The target was a DUF4166 domain-containing protein, possibly a single domain of a longer chain. The site combined a strand surface, where hydrophobic residues lay among arginines, with adjoining loops and helices.

Target sequence: MTTEPQSPYERALGERLLDLHPRLQNYFRAIPDGSVGVGDGVFDRVGTPRRWLWPILRVLERRGVVPACWEHGVPFRVENRTIASRAIGERTFQLRRGPWIMRDAVALTRHGRVVDELGEPGLVAACFDVETRDGALELTSRSVGLRLGRLRLRMPRALSPVVRLIERFDDAVGRQIVDLTIDAPLVGRVYEYRGHFCYRIESIEEQESGA

Starting design, a 94-residue minibinder: DDDDDFLYKLFYDDDYTDKDERKQAKAIIDYLYDMIDDTDDDDIVNVSYGLIKKLEAFKSKGYKGNYDDEKFDIPLFFVFIFLLFLDDAFFRRR

The predicted pose of the binder on its target:
Amino acid sequence: MTTEPQSPYERALGERLLDLHPRLQNYFRAIPDGSVGVGDGVFDRVGTPRRWLWPILRVLERRGVVPACWEHGVPFRVENRTIASRAIGERTFQLRRGPWIMRDAVALTRHGRVVDELGEPGLVAACFDVETRDGALELTSRSVGLRLGRLRLRMPRALSPVVRLIERFDDAVGRQIVDLTIDAPLVGRVYEYRGHFCYRIESIEEQESGA
Amino acid sequence: DDDDDFLYKLFYDDDYTDKDERKQAKAIIDYLYDMIDDTDDDDIVNVSYGLIKKLEAFKSKGYKGNYDDEKFDIPLFFVFIFLLFLDDAFFRRR
């Protein structure tokens, strides 16, 4: 018998997982083999209005990290899987230019830190502190690194962008809320997205029948 | 090995150690030499050589207390931005 796998969030939080809203507990637990976590929703806003940042963002967009845009009312779908104790995510954004996919993999390191790797593959890596507050999950980046071919770079902390992610559940409307911001030293806000979605766990057979 | 070392340093270094700075500077220099060999763009070659010379000077000089108030600064975020654009240029050629 295989032991029940745990997600990196379960392992990082331990008993603090129970401090989350029950719907978030379900969201951040490991997803069973043969199932996928599926969410559908809308981002109220995505990107940055500061267009002088877009040349840098287009490089990141080409590698699957973040889209270079400033859009409102963007439909999206999230698909989550747990594979080998990693949380694998895909988010499909229905941008004005067409669908675009963000892919990431979250893991717990041997030193107990949550790391998210984004892009083709692992162009950007960020290490996060994980906290709970008022039933919500809060991630704040400690450090950011880049993989450029064989080159591996760590940004000094004083120059690193700070990524903050808040996920909460809004009981009044029955939807999960995601709110991400990225602030860079001296520059300020360089990226954001905020949205809401419904979420469920489906077996792969249920997905096929829903077509 | 290199991925384990990279992820380890993301989590345990509040600041670079002198050895990590030397290691990272050497890695960037090697990368820039590889890019010089792979491009016909004279501007990329010239900028890359300029950065190599600054990084070599930093590598030679910065480990005997030269890192205090007499710092010579390469604005490191500009180095990272240049490397990101350079990598993207070669990524797009594929």

Binder helix 1 lay across the target's strands near Ala125 and Arg154, helix 2 met target Leu151 and Leu153, and helix 4 reached the helical patch around target Val59 and Arg63. All structures and changes in binding described here were computed, and none was confirmed by measurement. Each mutant was built on, and compared with, the best design up to that point, called the working design.

## Mutant 1: D3I+F77L

With D3I+F77L on the binder, predicted affinity roughly matched the working design. In helix 1, binder Asp3 had formed salt bridges with target Arg147 and Arg152, whereas isoleucine rested against target Arg86. In helix 4, Leu77 met target Leu159 more fully than phenylalanine had. These gains and losses may have cancelled. Neither mutation was kept.

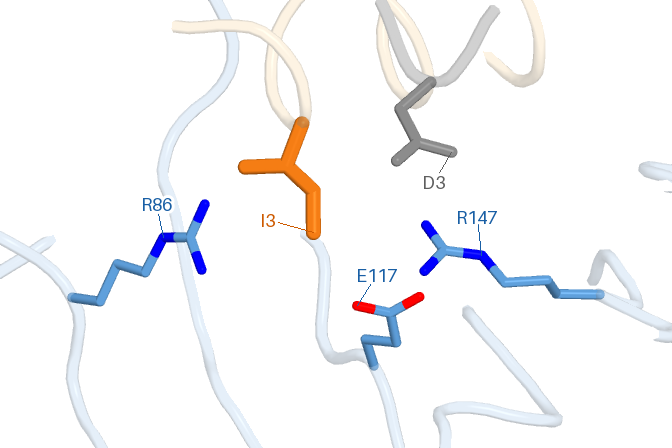
D3I with the old binder laid onto the new pose, showing the old side chain in gray, the new one in orange, and target Arg86, Glu117 and Arg147 in blue. In every panel, a dashed line is a polar contact in that particular model; the text goes by what most predictions agree on, which may be fewer bonds.

## Mutant 2: Y8N

Y8N, in binder helix 1, was predicted to favor binding. Tyrosine had leaned on target His111. Asparagine instead settled against target Thr109 and Arg110 and hydrogen-bonded to the Arg110 backbone, suggesting that a short amide suited this loop better than a ring. Binder Phe72 and Phe80 also picked up target Leu159, although helix 1 lost backbone bonds to target Ser143 and Arg154. This became the working design.

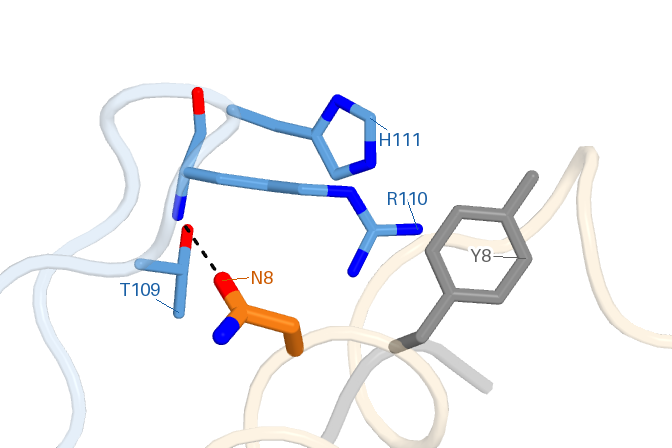
Y8N beside target Thr109, Arg110 and His111.

## Mutant 3: Y16M+D87Y

When Y16M+D87Y was introduced, the modelled complex was far weaker. Binder Tyr16, in a loop, had lain against target Arg154. Binder Asp87, in helix 4, had paired with target Arg63, touched Leu148 and hydrogen-bonded to the Gly149 backbone. The mutant could not be placed reliably, so its new contacts were unknown. It was dropped.

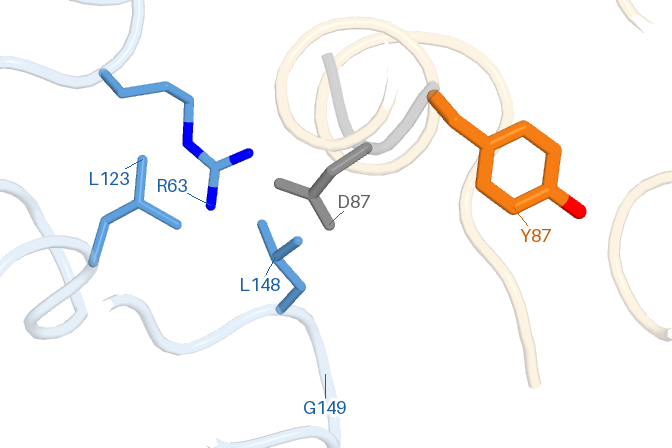
D87Y with target Arg63, Leu123, Leu148 and Gly149.

## Mutant 4: F6E+L10Y

Judged against the working design, F6E+L10Y diminished predicted binding. Binder Phe6 had rested on target Arg147 and Arg152, but glutamate only grazed Arg152 despite its complementary charge. At binder position 10, tyrosine exchanged leucine's contacts with target Gly145 and Arg154 for Arg152 and Leu153. The salt bridge from binder Asp3 to target Arg147 also disappeared. Either mutation could have unsettled helix 1, and both were discarded.

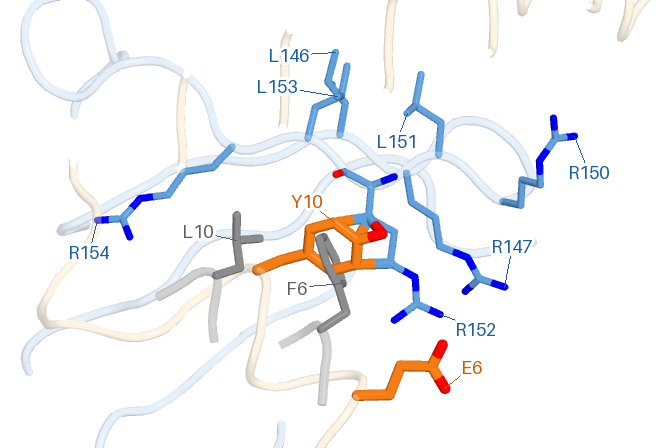
F6E+L10Y near target Arg147, Arg152, Leu153 and Arg154.

## Mutant 5: D88E

The change D88E loosened the binder's computed hold on the target. Asp88, in helix 4, had touched target Val59 and formed a salt bridge with Arg62. Glutamate kept both and also reached target Arg63, so the contacts did not explain the decline. A longer side chain can cost more to hold still, which was one possible reason. Aspartate stayed.

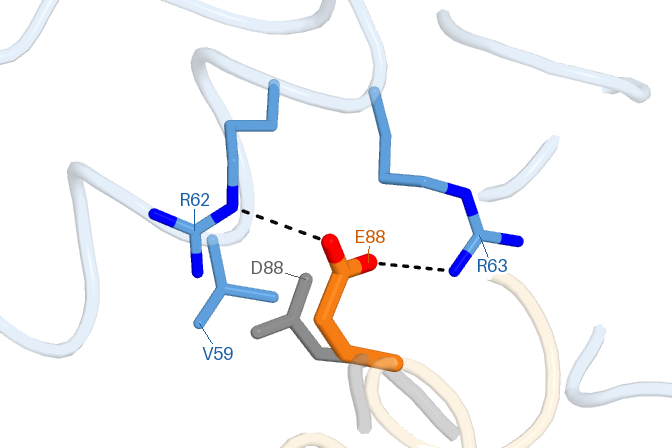
D88E with target Val59, Arg62 and Arg63.

## Mutant 6: F6D+F80L

The F6D+F80L change seemed to hurt predicted binding. Binder Asp6 formed salt bridges with target Arg147 and Arg152 where the ring had lain. In helix 4, Phe80 had covered target Leu153, Met155, Pro156 and Leu159, a patch that leucine scarcely reached. Binder Phe72 also lost target Leu159 and Leu186. The new charge pairs apparently could not offset the lost hydrophobic contact, though neither mutation was tested alone. Both were dropped.

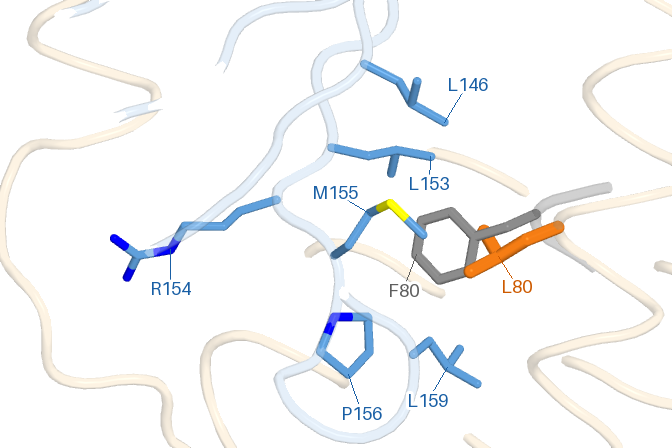
F80L by target Leu153, Met155, Pro156 and Leu159.

## Mutant 7: F6Y+Y12F+Y16F

Variant F6Y+Y12F+Y16F had about the same predicted affinity as the working design. Each mutation added or removed a hydroxyl while retaining the ring. Binder position 6 still met target Arg147 and Arg152, position 12 still met target His111, and position 16 still met target Arg154. The hydroxyls probably mattered little, and the working design stood.

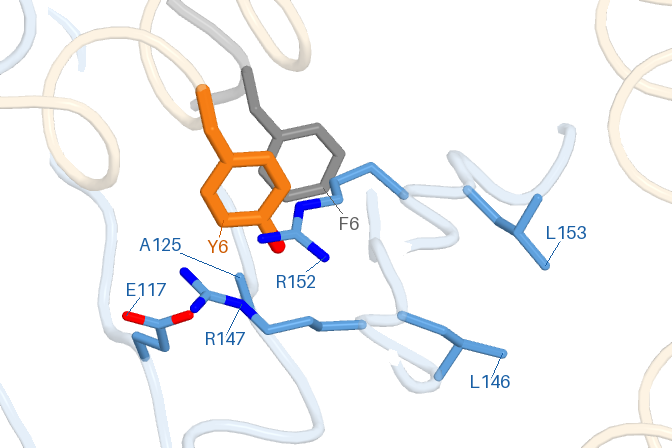
F6Y with target Ala125, Arg147 and Arg152.

## Mutant 8: L10G+Y12D+D73N

L10G+Y12D+D73N was predicted to disfavor binding. Glycine at binder position 10 gave up leucine's packing against target Gly145 and Arg154. Binder Tyr12 had touched only target His111, whereas aspartate hydrogen-bonded to Thr109 and His111 and paired with Arg113. Binder loop position 73 merely brushed target Leu159 either way.

Binder Asn8 also lost target Arg110, and binder Asp3 lost target Arg147. Glycine removes a side chain and tends to destabilize helices, making it a plausible but unproven cause. The set was rejected.

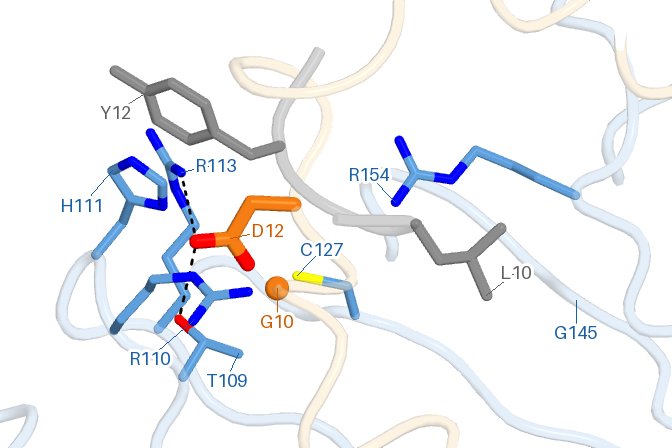
L10G+Y12D near target Thr109, His111, Arg113, Gly145 and Arg154.

## Mutant 9: F85H

When F85H was introduced, the computed complex was weaker. Phe85, in binder helix 4, had covered target Pro55, Ile56 and Val59. Histidine retained Ile56 and Val59 but lost Pro55. A smaller, more polar ring probably suited this hydrophobic patch less well, and phenylalanine was retained.

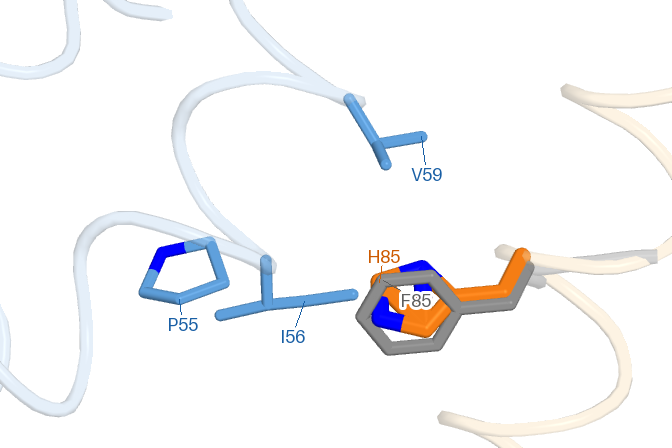
F85H against target Pro55, Ile56 and Val59.

## Mutant 10: D87Y

Relative to the working design, D87Y alone diminished predicted binding. Tyrosine lay against target Leu123 and Leu148 but gave up aspartate's salt bridge to Arg63 and hydrogen bond to the Gly149 backbone. Binder Asp88 picked up target Arg63, while binder Phe80 lost target Leu159. The polar anchor appeared more valuable than added bulk, so Asp87 stayed. The decline was smaller than in mutant 3, suggesting that Y16M had contributed there.

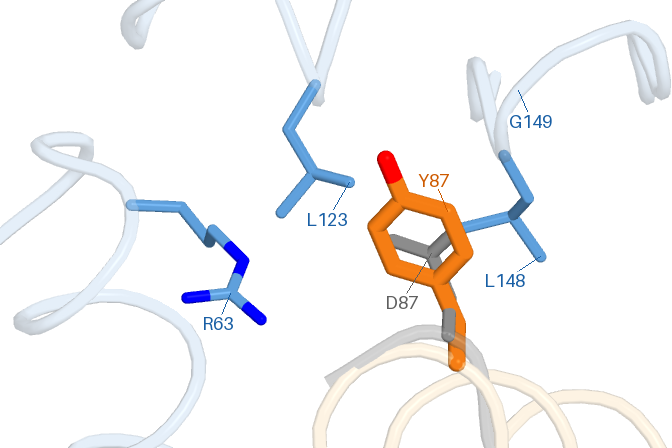
D87Y among target Arg63, Leu123, Leu148 and Gly149.

## Mutant 11: Y31M

The change Y31M made the binder's predicted hold much looser. Tyr31, in helix 2, had spanned target Arg150 and Leu151, while methionine met only Leu151. A broad aromatic face may have suited this spot better than a flexible chain, although the contact change was modest for so large an effect. Tyrosine was kept.

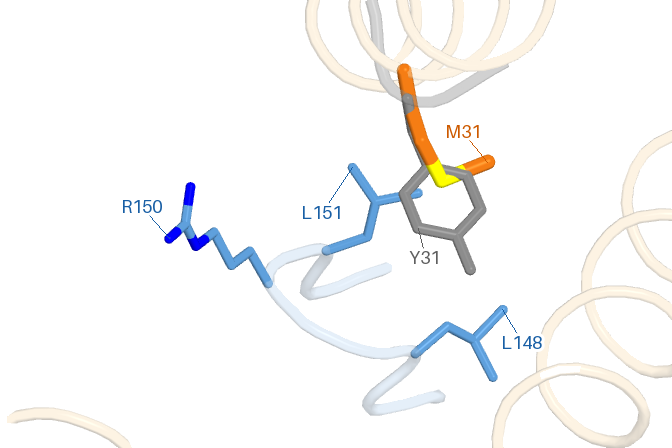
Y31M near target Leu148, Arg150 and Leu151.

## Mutant 12: D4E+F11L+Y12D

The D4E+F11L+Y12D change seemed to help predicted binding. Binder position 4 made no lasting target contact with either acid. Binder Phe11 had covered target Val115, Ala125 to Cys127, Ser143 and Val144. Leucine sat against Ala125, Gly145 and Arg154 and formed backbone hydrogen bonds with Ser143 and Arg154. Binder Asp12 replaced a ring contact at target His111 with hydrogen bonds to Thr109 and His111 and a salt bridge to Arg113. Binder Leu10 also gained a backbone bond to target Arg154.

The smaller side chains may have let helix 1 settle closer to the target. Since Y12D had also appeared in the weaker mutant 8, the credit belonged to the combination, which became the working design.

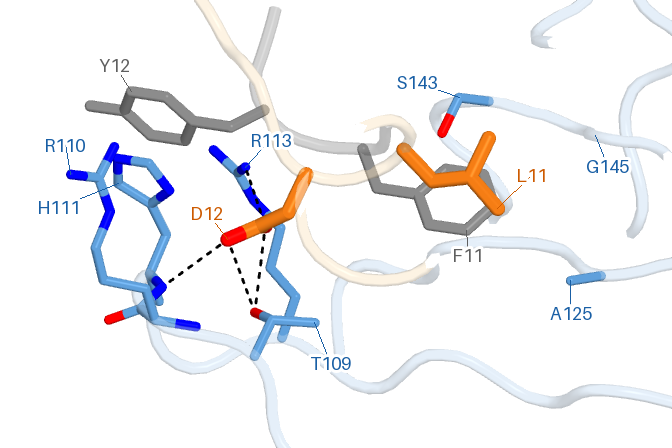
F11L+Y12D with target Thr109, His111, Arg113, Ala125, Ser143 and Gly145.

## Mutant 13: E21F+Y31N+L84A

With E21F+Y31N+L84A on the binder, predicted affinity fell sharply. In helix 2, Phe21 lost glutamate's contact with target Pro156, while Asn31 still touched target Leu151. In helix 4, Ala84 gave up leucine's contacts with target Val59 and Leu60, keeping Leu123 and adding a backbone bond to Arg63. The binder shifted, and its Leu11 lost the bond to target Ser143. Any of the mutations could have contributed, and none was kept.

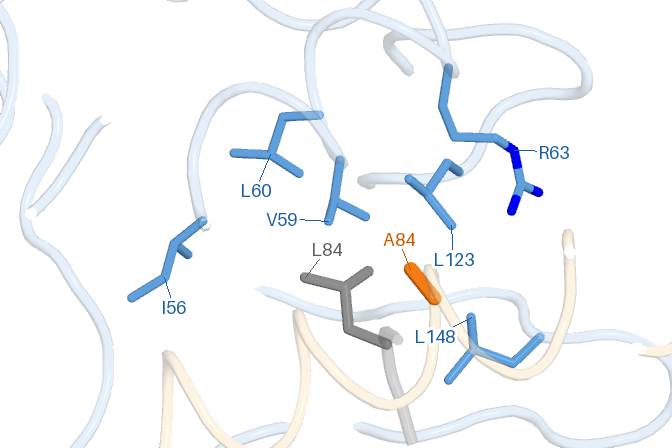
L84A near target Val59, Leu60, Arg63 and Leu123.

## Mutant 14: D14W+L83Y

D14W+L83Y was predicted to disfavor binding strongly. Binder Asp14, in the loop after helix 1, had bridged target Arg113 and Arg142, while binder Leu83 in helix 4 had only skimmed target Leu148 and Leu153. No dependable placement emerged for the mutant. Lost charge pairing or crowding by either large ring could have been responsible. Both mutations were discarded.

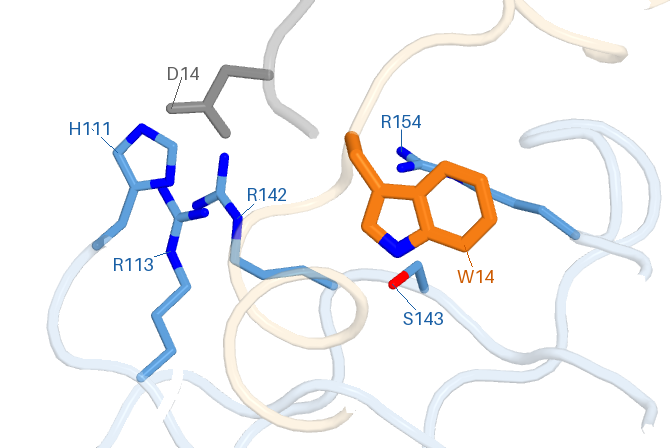
D14W laid onto the earlier design's pose, with target Arg113, Arg142 and Arg154.

## Mutant 15: E4D+L11I+Y31I

When E4D+L11I+Y31I was introduced, the modelled complex was much weaker. Binder Asp4 made only a faint new contact with target Arg147. Binder Ile11 kept leucine's backbone bonds but moved from target Gly145 toward Val115, Ala126 and Cys127, and binder Ile31 still met target Leu151. Elsewhere, binder Asp3 lost target Arg152, and binder Phe91 left target Arg62 and Arg63.

Every mutant lacking Tyr31 had fared much worse in the predictions, which cast suspicion on Y31I without clearing L11I. The set was dropped.

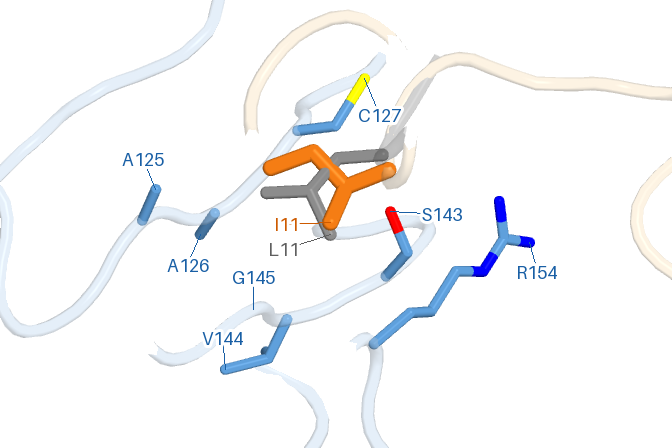
L11I with target Ala125, Cys127, Ser143, Gly145 and Arg154.

## Mutant 16: L7V+L10M

Judged against the working design, L7V+L10M left predicted binding essentially unchanged. Binder Leu7 had grazed target Glu117, Ala125 and Arg147, whereas valine rested on Val115. Binder Met10 preserved leucine's contacts with target Leu153 and Arg154, including the backbone bond, and added Arg152. These conservative hydrophobic exchanges appeared tolerated but were not carried forward.

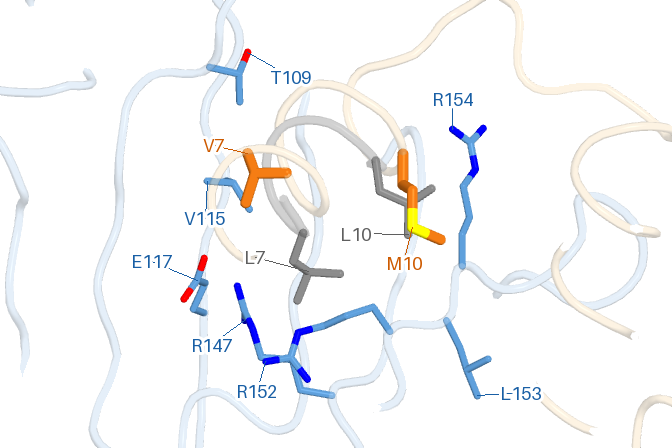
L7V+L10M near target Val115, Arg152, Leu153 and Arg154.

## Mutant 17: D30S+L84I

The change D30S+L84I tightened the binder's computed hold. In helix 2, Asp30 had made no lasting target contact, and serine just brushed target Arg150. In helix 4, isoleucine kept target Val59 but traded Leu60 and Leu123 for Ile56 and Leu146. Binder Phe72 gained target Pro185, while binder Asp3 lost target Arg152. Isoleucine's branching may have fitted the hydrophobic patch better, though its effect was not separated from that of D30S. Both were kept.

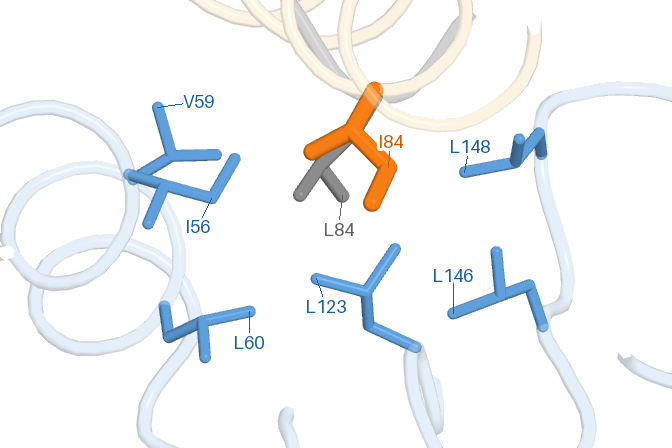
L84I among target Ile56, Val59, Leu60, Leu123 and Leu146.

## The final design

Mutant 17 was the best design overall, carrying D4E+Y8N+F11L+Y12D+D30S+L84I relative to the start. It was predicted to bind far better than the starting design, with a confidently modelled interface.

Final sequence: DDDEDFLNKLLDDDDYTDKDERKQAKAIISYLYDMIDDTDDDDIVNVSYGLIKKLEAFKSKGYKGNYDDEKFDIPLFFVFIFLIFLDDAFFRRR

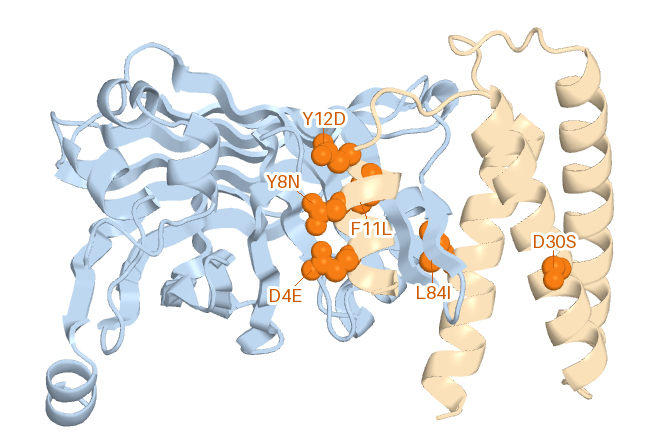
The whole final complex, with the target in pale blue, the binder in pale orange and side chains differing from the start as orange spheres.

## What the predictions favored

Along the target's strands, the predictions favored an aromatic ring at binder position 6, leucine or methionine at 10, and leucine at 11, with the backbone bonded to target Ser143 and Arg154. Near target Thr109 to Arg113, they favored short polar side chains: Asn8 and, alongside Leu11, Asp12.

The target's hydrophobic patches were best served by binder Tyr31 at target Leu151, binder Phe80 over target Leu153, Met155, Pro156 and Leu159, and binder Ile84 and Phe85 around target Ile56 and Val59. Binder aspartates paired with the surrounding target arginines: Asp14 with Arg113 and Arg142, Asp87 with Arg63, and Asp88 with Arg62.

The clearest changes to avoid, each tested alone, were methionine at binder position 31, histidine at 85, tyrosine at 87 and glutamate at 88. Evidence from combinations also argued against acids at 6, glycine or tyrosine at 10, tryptophan at 14, methionine at 16, and smaller side chains at 80 or 84. Even on this arginine-rich surface, extra salt bridges did not guarantee better predicted binding.